# Tuning a minibinder against holo-ACP synthase

How does a small protein grip a surface that mixes exposed backbone, oily side chains and charges? This site on holo-ACP synthase from Eubacteriales offers a β-sheet flanked by helices and loops, and any polar group buried there needs a partner to replace the water it loses. The starting binder, 72 residues long, pairs its first strand with the sheet's edge and lays its second helix across the face.

Target sequence: METLDRRFLQTEDPFYQMTYTEEEQLQGACSNDPSAYFCLRFAGKEAVFKALNTSPDTVRRWNQIEILNRATGAPLVNLYGDVKNAAARAGIKNIHLSLSYDKEYAVAFCVTSE

Starting binder: YRLVLEAPPRYPGPPPKPGIAPDTTIDLNVKPEELSIVIRELKELRREFRRNGYHAHARATRDIIRVLEAMQ

This is the structural model for those sequences.
């Protein structure tokens, strides 16, 4: 099925502005499957947030967790703002993320270590 | 170490906001002495993904297993 869901191209939607960085939004809009792309980032952000094991109040905007593709295709996790500071206070030195989308759902594995 | 598996709901429409409870979550605080046990359970999960035809999920599970094995 070749239908592009253009709902993911609207930069004025507050949900997308607070959830995804500009770079994530651009990559998603150009993706072969934008729905899968954003679903993967959503699953990845949830996994990263839980792996930080911090107060829910720490994450005010979910775009402070950015998940991009490296040139190799592997996920790259960037943390910003309050989330970055919380990870540093928790002593987290390493974040490893593995993402997959198959058939009907996304799976995200996140390992953090000191 | 902390290991999280996240499998959010399927979305025919826009994705839900982060922080909404997913259909399946595993969230473990893994002590170093427990690492071999967790790796064994992940290998079983990988076999189950392969058995059911979820080859992309099996590959993702293999990748995280390799990360954990490097920590031993």
């Amino acid at each position: 099925m070749e239908t592009l869901d253009r709902r993911f191209l609207q930069t004025e939607d507050p949900f997308y502005q607070m959830t995804y960085t500009e770079e994530e939004q651009l990559q998603g809009a150009c993706s072969n499957d934008p729905s899968a792309y954003f679903c993967l980032r959503f699953a990845g952000k949830e996994a990263v947030f839980k792996a930080l094991n911090t107060s829910p109040d720490t994450v005010r905007r979910w775009n402070q967790i950015e998940i991009l593709n490296r040139a190799t295709g592997a996920p790259l996790v960037n943390l910003y703002g309050d989330v970055k500071n919380a990870a540093a206070r928790a002593g987290i030195k390493n974040i490893h993320l593995s993402l997959s989308y198959d058939k009907e759902y996304a799976v995200a594995f996140c390992v953090t270590s000191e | 170490y902390r290991l999280v598996l996240e499998a959010p709901p399927r979305y025919p429409g826009p994705p839900p906001k982060p922080g909404i409870a997913p259909d399946t979550t595993i969230d473990l605080n893994v002590k170093p002495e427990e690492l071999s046990i967790v790796i064994r359970e992940l290998k079983e999960l990988r076999r189950e993904f392969r058995r059911n035809g979820y080859h992309a999920h099996a590959r993702a599970t293999r990748d995280i297993i390799r990360v954990l094995e490097a920590m031993q």

All structures and binding outcomes here are computed, not measured in a laboratory. Each mutant is built on, and compared with, the best design so far, called the working design.

## 1. Threonine 61 to phenylalanine

Thr61, in the binder's second helix, rests against target Phe109. The phenylalanine mutant is predicted to be a far worse binder than the working design. No reliable bound arrangement emerges, possibly because the large ring cannot fit between helix and sheet.

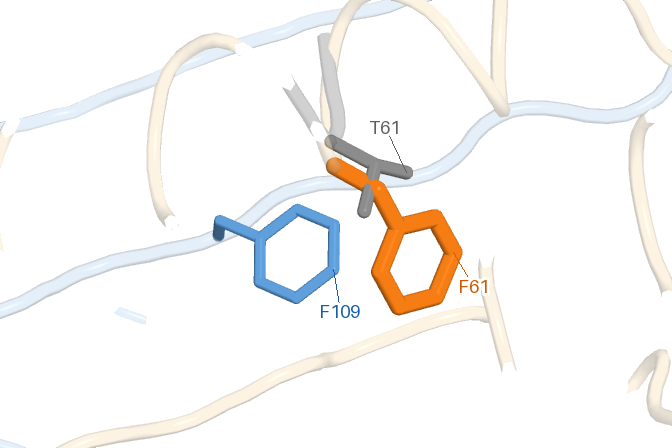
Threonine 61 to phenylalanine, with the old side chain in gray, the new in orange and target Phe109 in blue. Here and below, any dashes link polar atoms that lie close in one sampled model; the text goes by what most predictions agree on, which may be fewer bonds.

## 2. Methionine 71 to phenylalanine

Binder Met71, near that helix's end, touches target Val111. Carrying phenylalanine, the binder is expected to bind about as well as before, and methionine stays. The ring also meets Val111, suggesting that either hydrophobic shape serves.

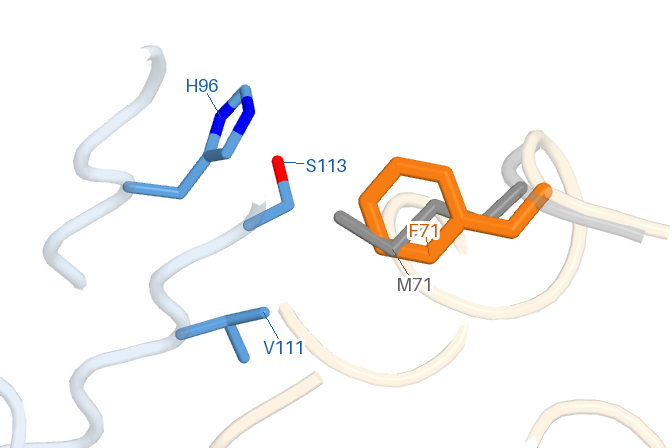
Methionine 71 to phenylalanine, with target His96, Val111 and Ser113.

## 3. Arginine 10 to lysine

Arg10, in a binder loop, grazes target Glu104 and Tyr105. Lysine leaves predicted binding about as tight and is not adopted. It forms a salt bridge with Glu104, but competition from water may make that pairing worth little.

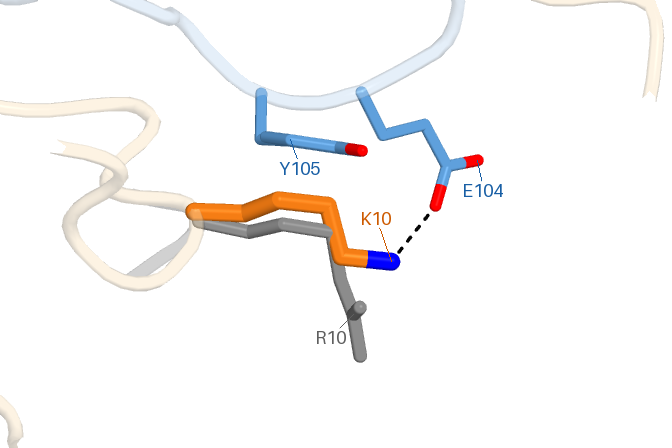
Arginine 10 to lysine, with target Glu104 and Tyr105.

## 4. Leucine 5 to histidine and phenylalanine 49 to tyrosine

The binder's first-strand Leu5 contacts target Phe109, while its first-helix Phe49 brushes target Tyr105. The computed verdict is much poorer binding. The complex cannot be modelled reliably. Both changes add polarity where hydrophobic packing may be needed, and either could be responsible.

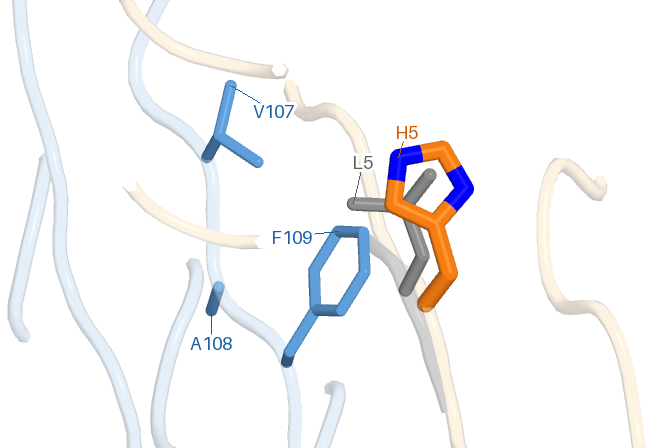
Leucine 5 to histidine, with target Val107, Ala108 and Phe109.

## 5. Leucine 3 to tryptophan and proline 15 to glutamate

Binder Leu3, in the first strand, skims target Phe109, Cys110 and Val111; the binder's loop residue Pro15 leans on target Tyr16. With both changes in place, the binder is predicted to underperform the working design. Trp3 settles against Phe109 and Val111, but Glu15 finds no lasting partner and the binder shifts. The added bulk or the lost proline contact could be the cause.

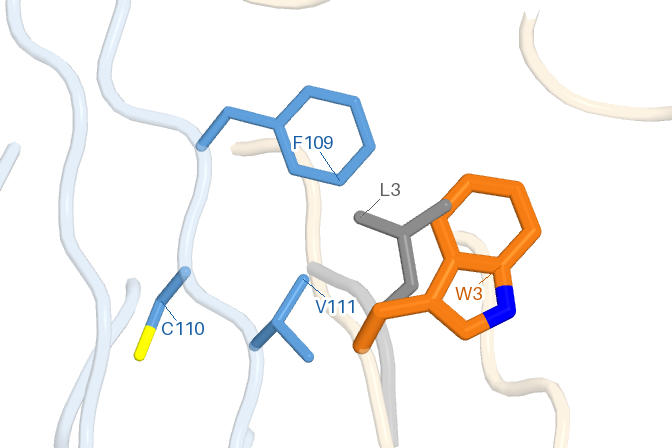
Leucine 3 to tryptophan, with target Phe109, Cys110 and Val111.

## 6. Threonine 61 to isoleucine

Binder Thr61 still sits against target Phe109. Isoleucine is predicted to lower affinity. It keeps that contact, but binder Leu45 loses its own with Phe109. Since phenylalanine also fares badly here, space is probably limited.

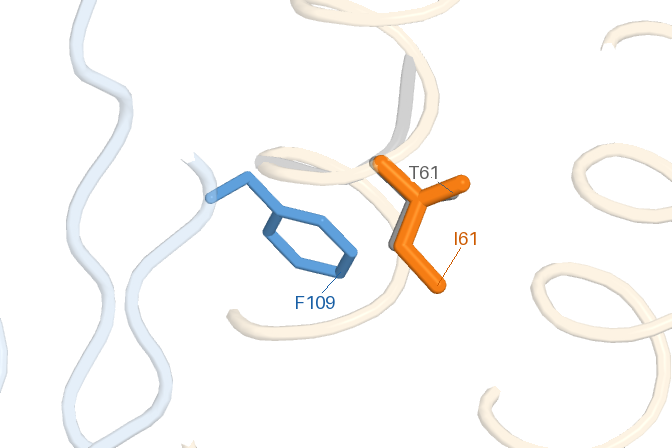
Threonine 61 to isoleucine, with target Phe109.

## 7. Proline 8 to leucine

Pro8, in the binder's first strand, touches target Ala43 and Ala106. The leucine mutant is modelled as a better binder and becomes the working design.

Leu8 lies against target Cys39 and Phe42 and makes a backbone hydrogen bond with Ala106. Proline lacks an amide hydrogen and constrains the backbone, so replacing it plausibly extends the strand pairing. Nearby, binder Arg10 gains a salt bridge with target Asp33.

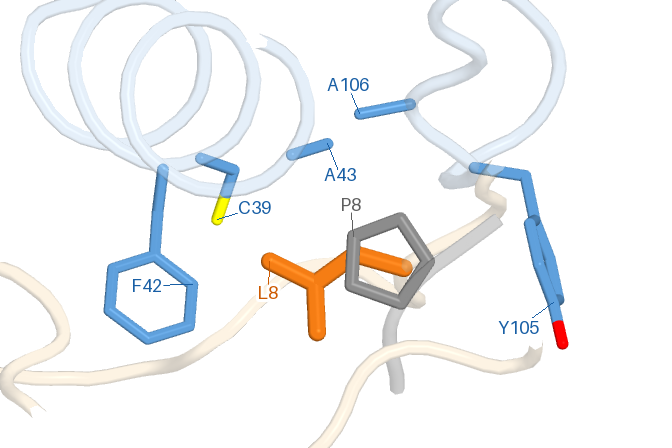
Proline 8 to leucine, with target Cys39, Phe42, Ala43 and Ala106.

## 8. Alanine 21 to arginine

Ala21, in a binder loop, has no persistent target contact. Carrying arginine, the binder is predicted to be essentially no different, so alanine stays. Arg21 forms a salt bridge with target Glu46, while binder Pro16 loses contacts with target Tyr20, Phe38 and Cys39. Gain and loss may cancel.

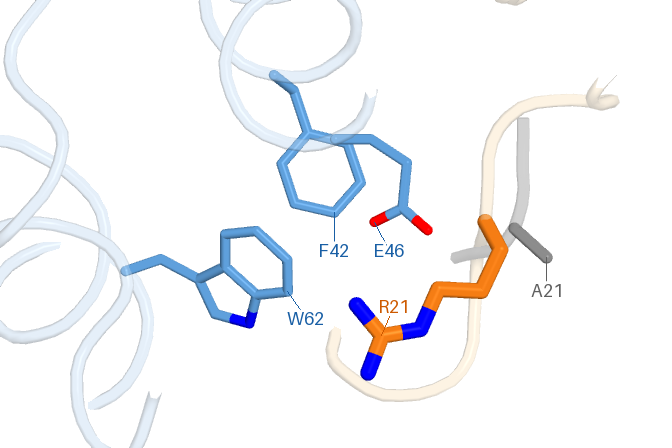
Alanine 21 to arginine, with target Phe42, Glu46 and Trp62.

## 9. Histidine 57 to phenylalanine and alanine 60 to valine

In the binder's second helix, His57 hydrogen-bonds to target Ser100 and the backbone of Asp102 and Tyr105. Binder Ala60 touches target Phe109 and bonds through its backbone to target Ser98. Together, the changes tighten predicted binding, and both are carried forward.

Phe57 nestles against target Tyr105 and Val107, while Val60 reaches target Ser98, Leu99, Ser100, Val107 and Phe109. Fuller hydrophobic coverage of the sheet seems to outweigh the lost hydrogen bonds, though neither change can be credited alone.

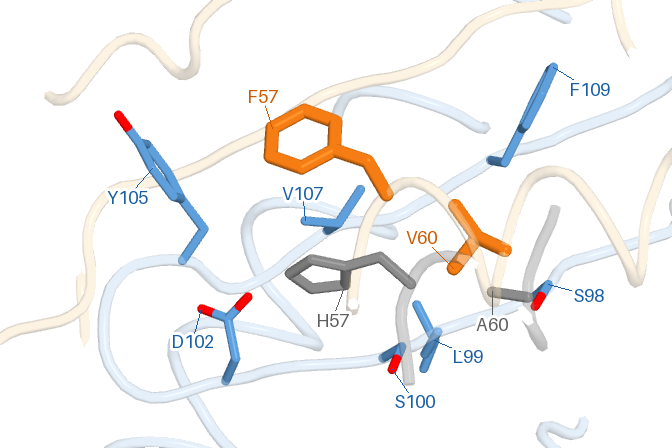
Histidine 57 to phenylalanine and alanine 60 to valine, with target Ser98, Ser100, Tyr105, Val107 and Phe109.

## 10. Alanine 21 to arginine

In the updated working design, binder Ala21 still lacks a steady partner. The computed result for arginine is essentially unaffected binding, and it is not kept. The salt bridge to target Glu46 returns without the earlier losses, suggesting that it simply contributes little.

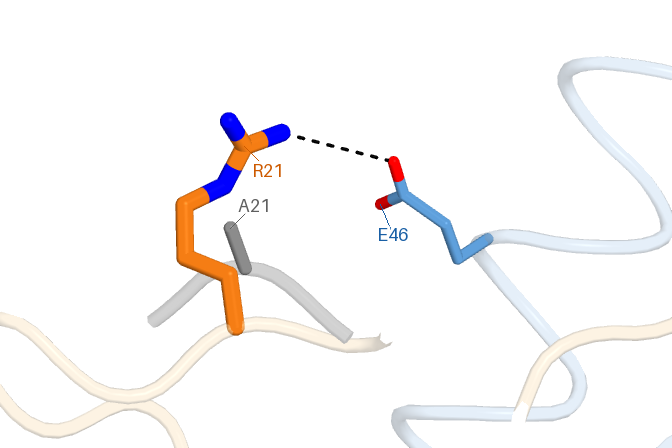
Alanine 21 to arginine, with target Glu46.

## 11. Arginine 2 to leucine and proline 22 to leucine

Binder Arg2 pairs its backbone with target Thr112 and hydrogen-bonds to target Asn53 and the Lys50 backbone. Pro22, in a binder loop, meets target Phe42 and Glu46. With both leucines in place, predicted binding falls far below that of the working design. No dependable complex emerges. Losing either arginine's hydrogen bonds or proline's rigidity might explain this.

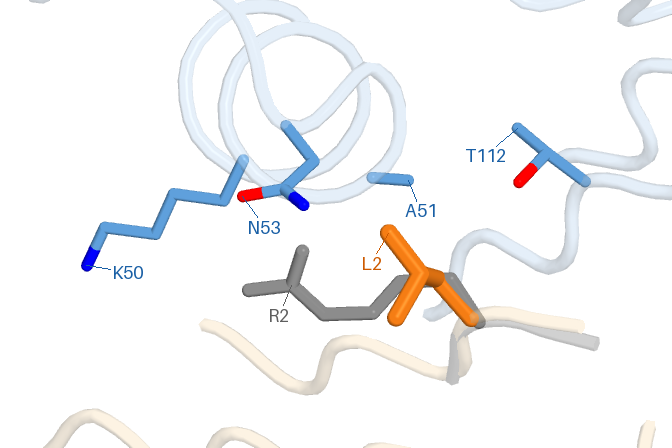
Arginine 2 to leucine, with target Lys50, Ala51, Asn53 and Thr112.

## 12. Leucine 68 to histidine

Leu68, in the binder's second helix, presses on target Val111. Histidine is predicted to lower affinity sharply. It scarcely reaches Val111, and its polar ring is probably a poor substitute in this hydrophobic patch.

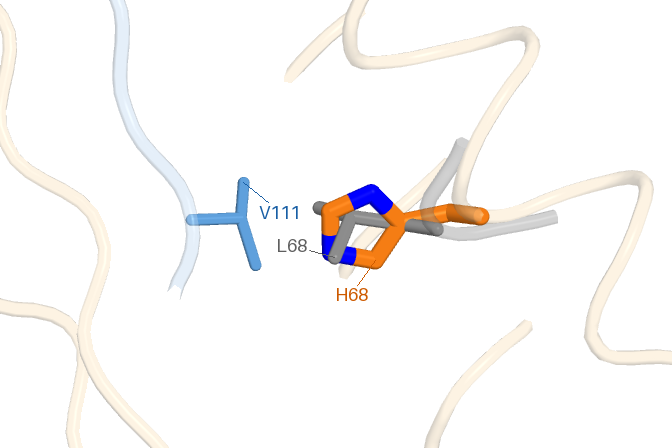
Leucine 68 to histidine, with target Val111.

## 13. Isoleucine 64 to tryptophan

One helical turn earlier, binder Ile64 contacts target Phe109 and Val111. The tryptophan mutant is computed to be a far worse binder. It cannot be placed on the target with confidence, perhaps because the indole is too bulky to let the helix lie flat.

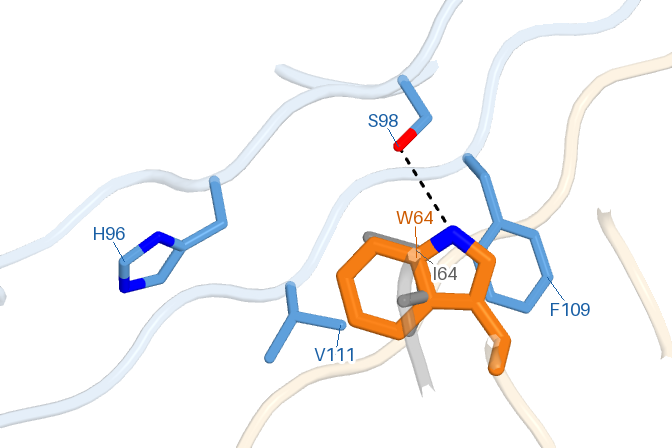
Isoleucine 64 to tryptophan, with target His96, Ser98, Phe109 and Val111.

## 14. Phenylalanine 57 to leucine and arginine 59 to serine

Binder Phe57 touches target Tyr105 and Val107, while its helix neighbour Arg59 hydrogen-bonds to target Ser100 and the Tyr101 backbone. Carrying both changes, the binder is expected to be weaker. Leu57 retains only Val107, and Ser59 hardly reaches Ser100. Both smaller side chains give up contacts, so either may account for the decline.

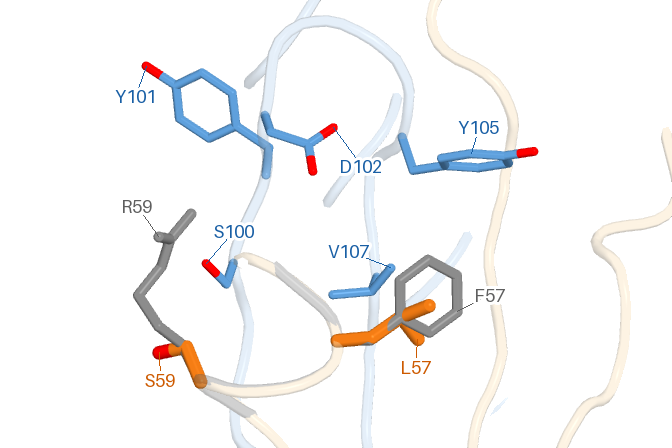
Phenylalanine 57 to leucine and arginine 59 to serine, with target Ser100, Tyr101, Tyr105 and Val107.

## 15. Leucine 5 to methionine and proline 16 to glycine

Binder Leu5 lies on target Val107 and Phe109; Pro16, in a binder loop, contacts target Tyr20, Phe38, Cys39 and Phe42. The pair leaves modelled binding about as tight and is not adopted. Met5 preserves leucine's contacts, whereas Gly16 only grazes the target, suggesting that this loop packing is dispensable.

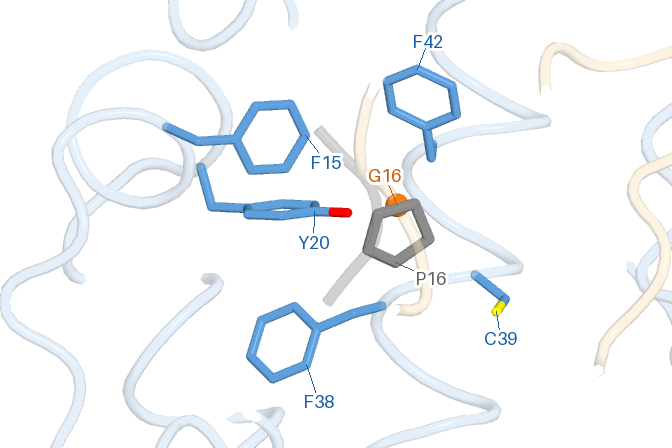
Proline 16 to glycine, with target Phe15, Tyr20, Phe38, Cys39 and Phe42.

## 16. Glutamate 6 to leucine

Glu6, in the binder's first strand, forms a salt bridge with target Lys50 but sits near the like-charged target Glu46. The prediction is little change in binding, and glutamate stays. Leu6 keeps the backbone bond to target Ala108 and adds contact with target Ala43. Extra packing and relief from repulsion may offset the lost salt bridge.

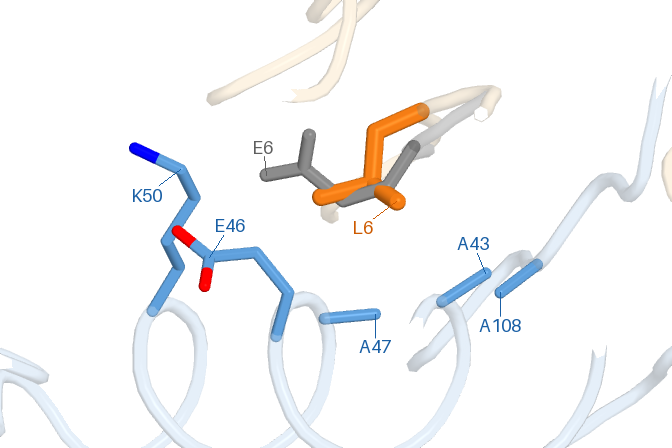
Glutamate 6 to leucine, with target Ala43, Glu46, Lys50 and Ala108.

## 17. Tyrosine 1 to methionine

Tyr1 opens the binder's first strand and touches target Ser113. With methionine in place, the binder is predicted to outperform the working design, and the change is kept. Met1 contacts target Val111 as well as Ser113, so its flexible chain plausibly extends the hydrophobic patch.

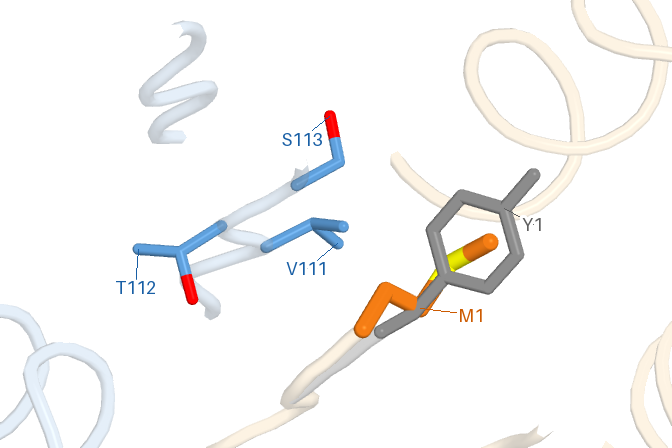
Tyrosine 1 to methionine, with target Val111, Thr112 and Ser113.

## 18. Aspartate 63 to glutamate

Asp63, in the binder's second helix, hydrogen-bonds to target Ser98. Glutamate is predicted to preserve affinity and is not adopted. It makes the same bond, so either length of acid appears to fit.

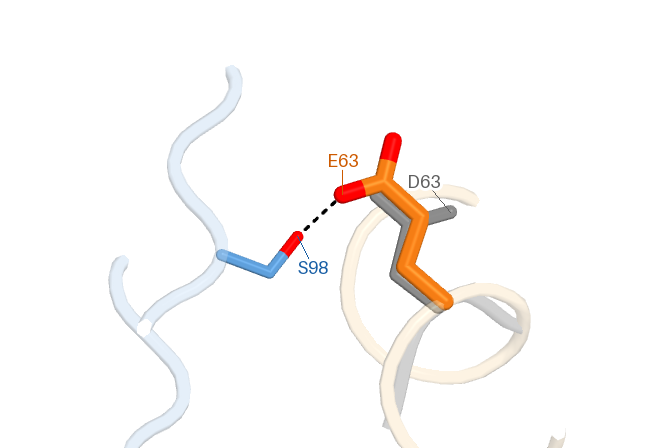
Aspartate 63 to glutamate, with target Ser98.

## 19. Proline 15 to phenylalanine and valine 38 to alanine

Binder Pro15 now sits among target Phe8, Tyr16, Tyr20 and Phe38; Val38, in the binder's first helix, has no lasting target contact. The mutant is modelled as about as good a binder as the working design, which stays. Binder Phe15 meets target Asp13 and Tyr16, while binder Ala38 remains unengaged. The loop again seems able to trade contacts cheaply.

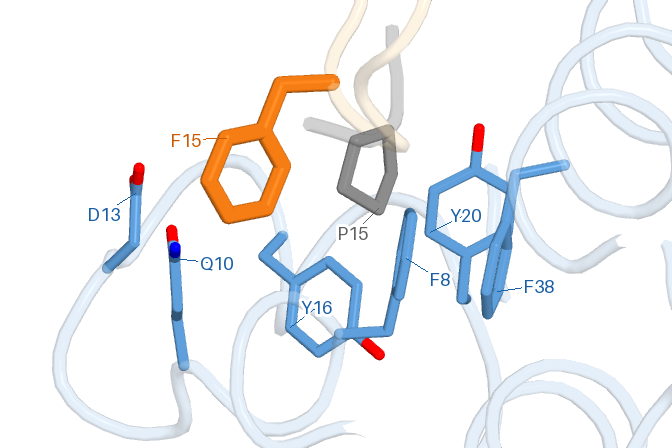
Proline 15 to phenylalanine, with target Phe8, Asp13, Tyr16, Tyr20 and Phe38.

## What this target wants from a binder

The best design combines tyrosine 1 to methionine, proline 8 to leucine, histidine 57 to phenylalanine and alanine 60 to valine. It is predicted to bind far better than the starting design, with a confidently modelled interface.

Final binder: MRLVLEALPRYPGPPPKPGIAPDTTIDLNVKPEELSIVIRELKELRREFRRNGYHAFARVTRDIIRVLEAMQ

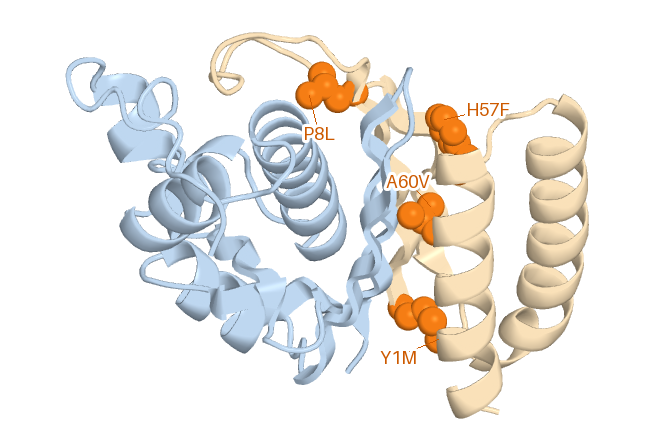
The final complex, with the target in pale blue, the binder in pale orange and the changed side chains as orange spheres.

The predictions favor a binder strand whose positions 2, 4, 6 and 8 pair with the target backbone from Thr112 to Ala106. They prefer methionine to tyrosine at position 1 and leucine to proline at 8, and accept leucine or methionine at 5. Binder Arg2 is worth retaining, although its role is not isolated.

On the binder's second helix, they favor closely fitted hydrophobic side chains. Phe57 with Val60, followed by Ile64 and Leu68, covers target Tyr105, Val107, Phe109 and Val111. Position 61 does best with the small threonine, while binder Arg59 and an acid at 63 supply hydrogen bonds to the target's serines.

The predictions argue against extra bulk at binder positions 61 and 64 and a polar ring at 68. New salt bridges from loop positions 10 and 21 bring no clear benefit; the computed gains accompany longer strand pairing and fuller hydrophobic packing on the sheet.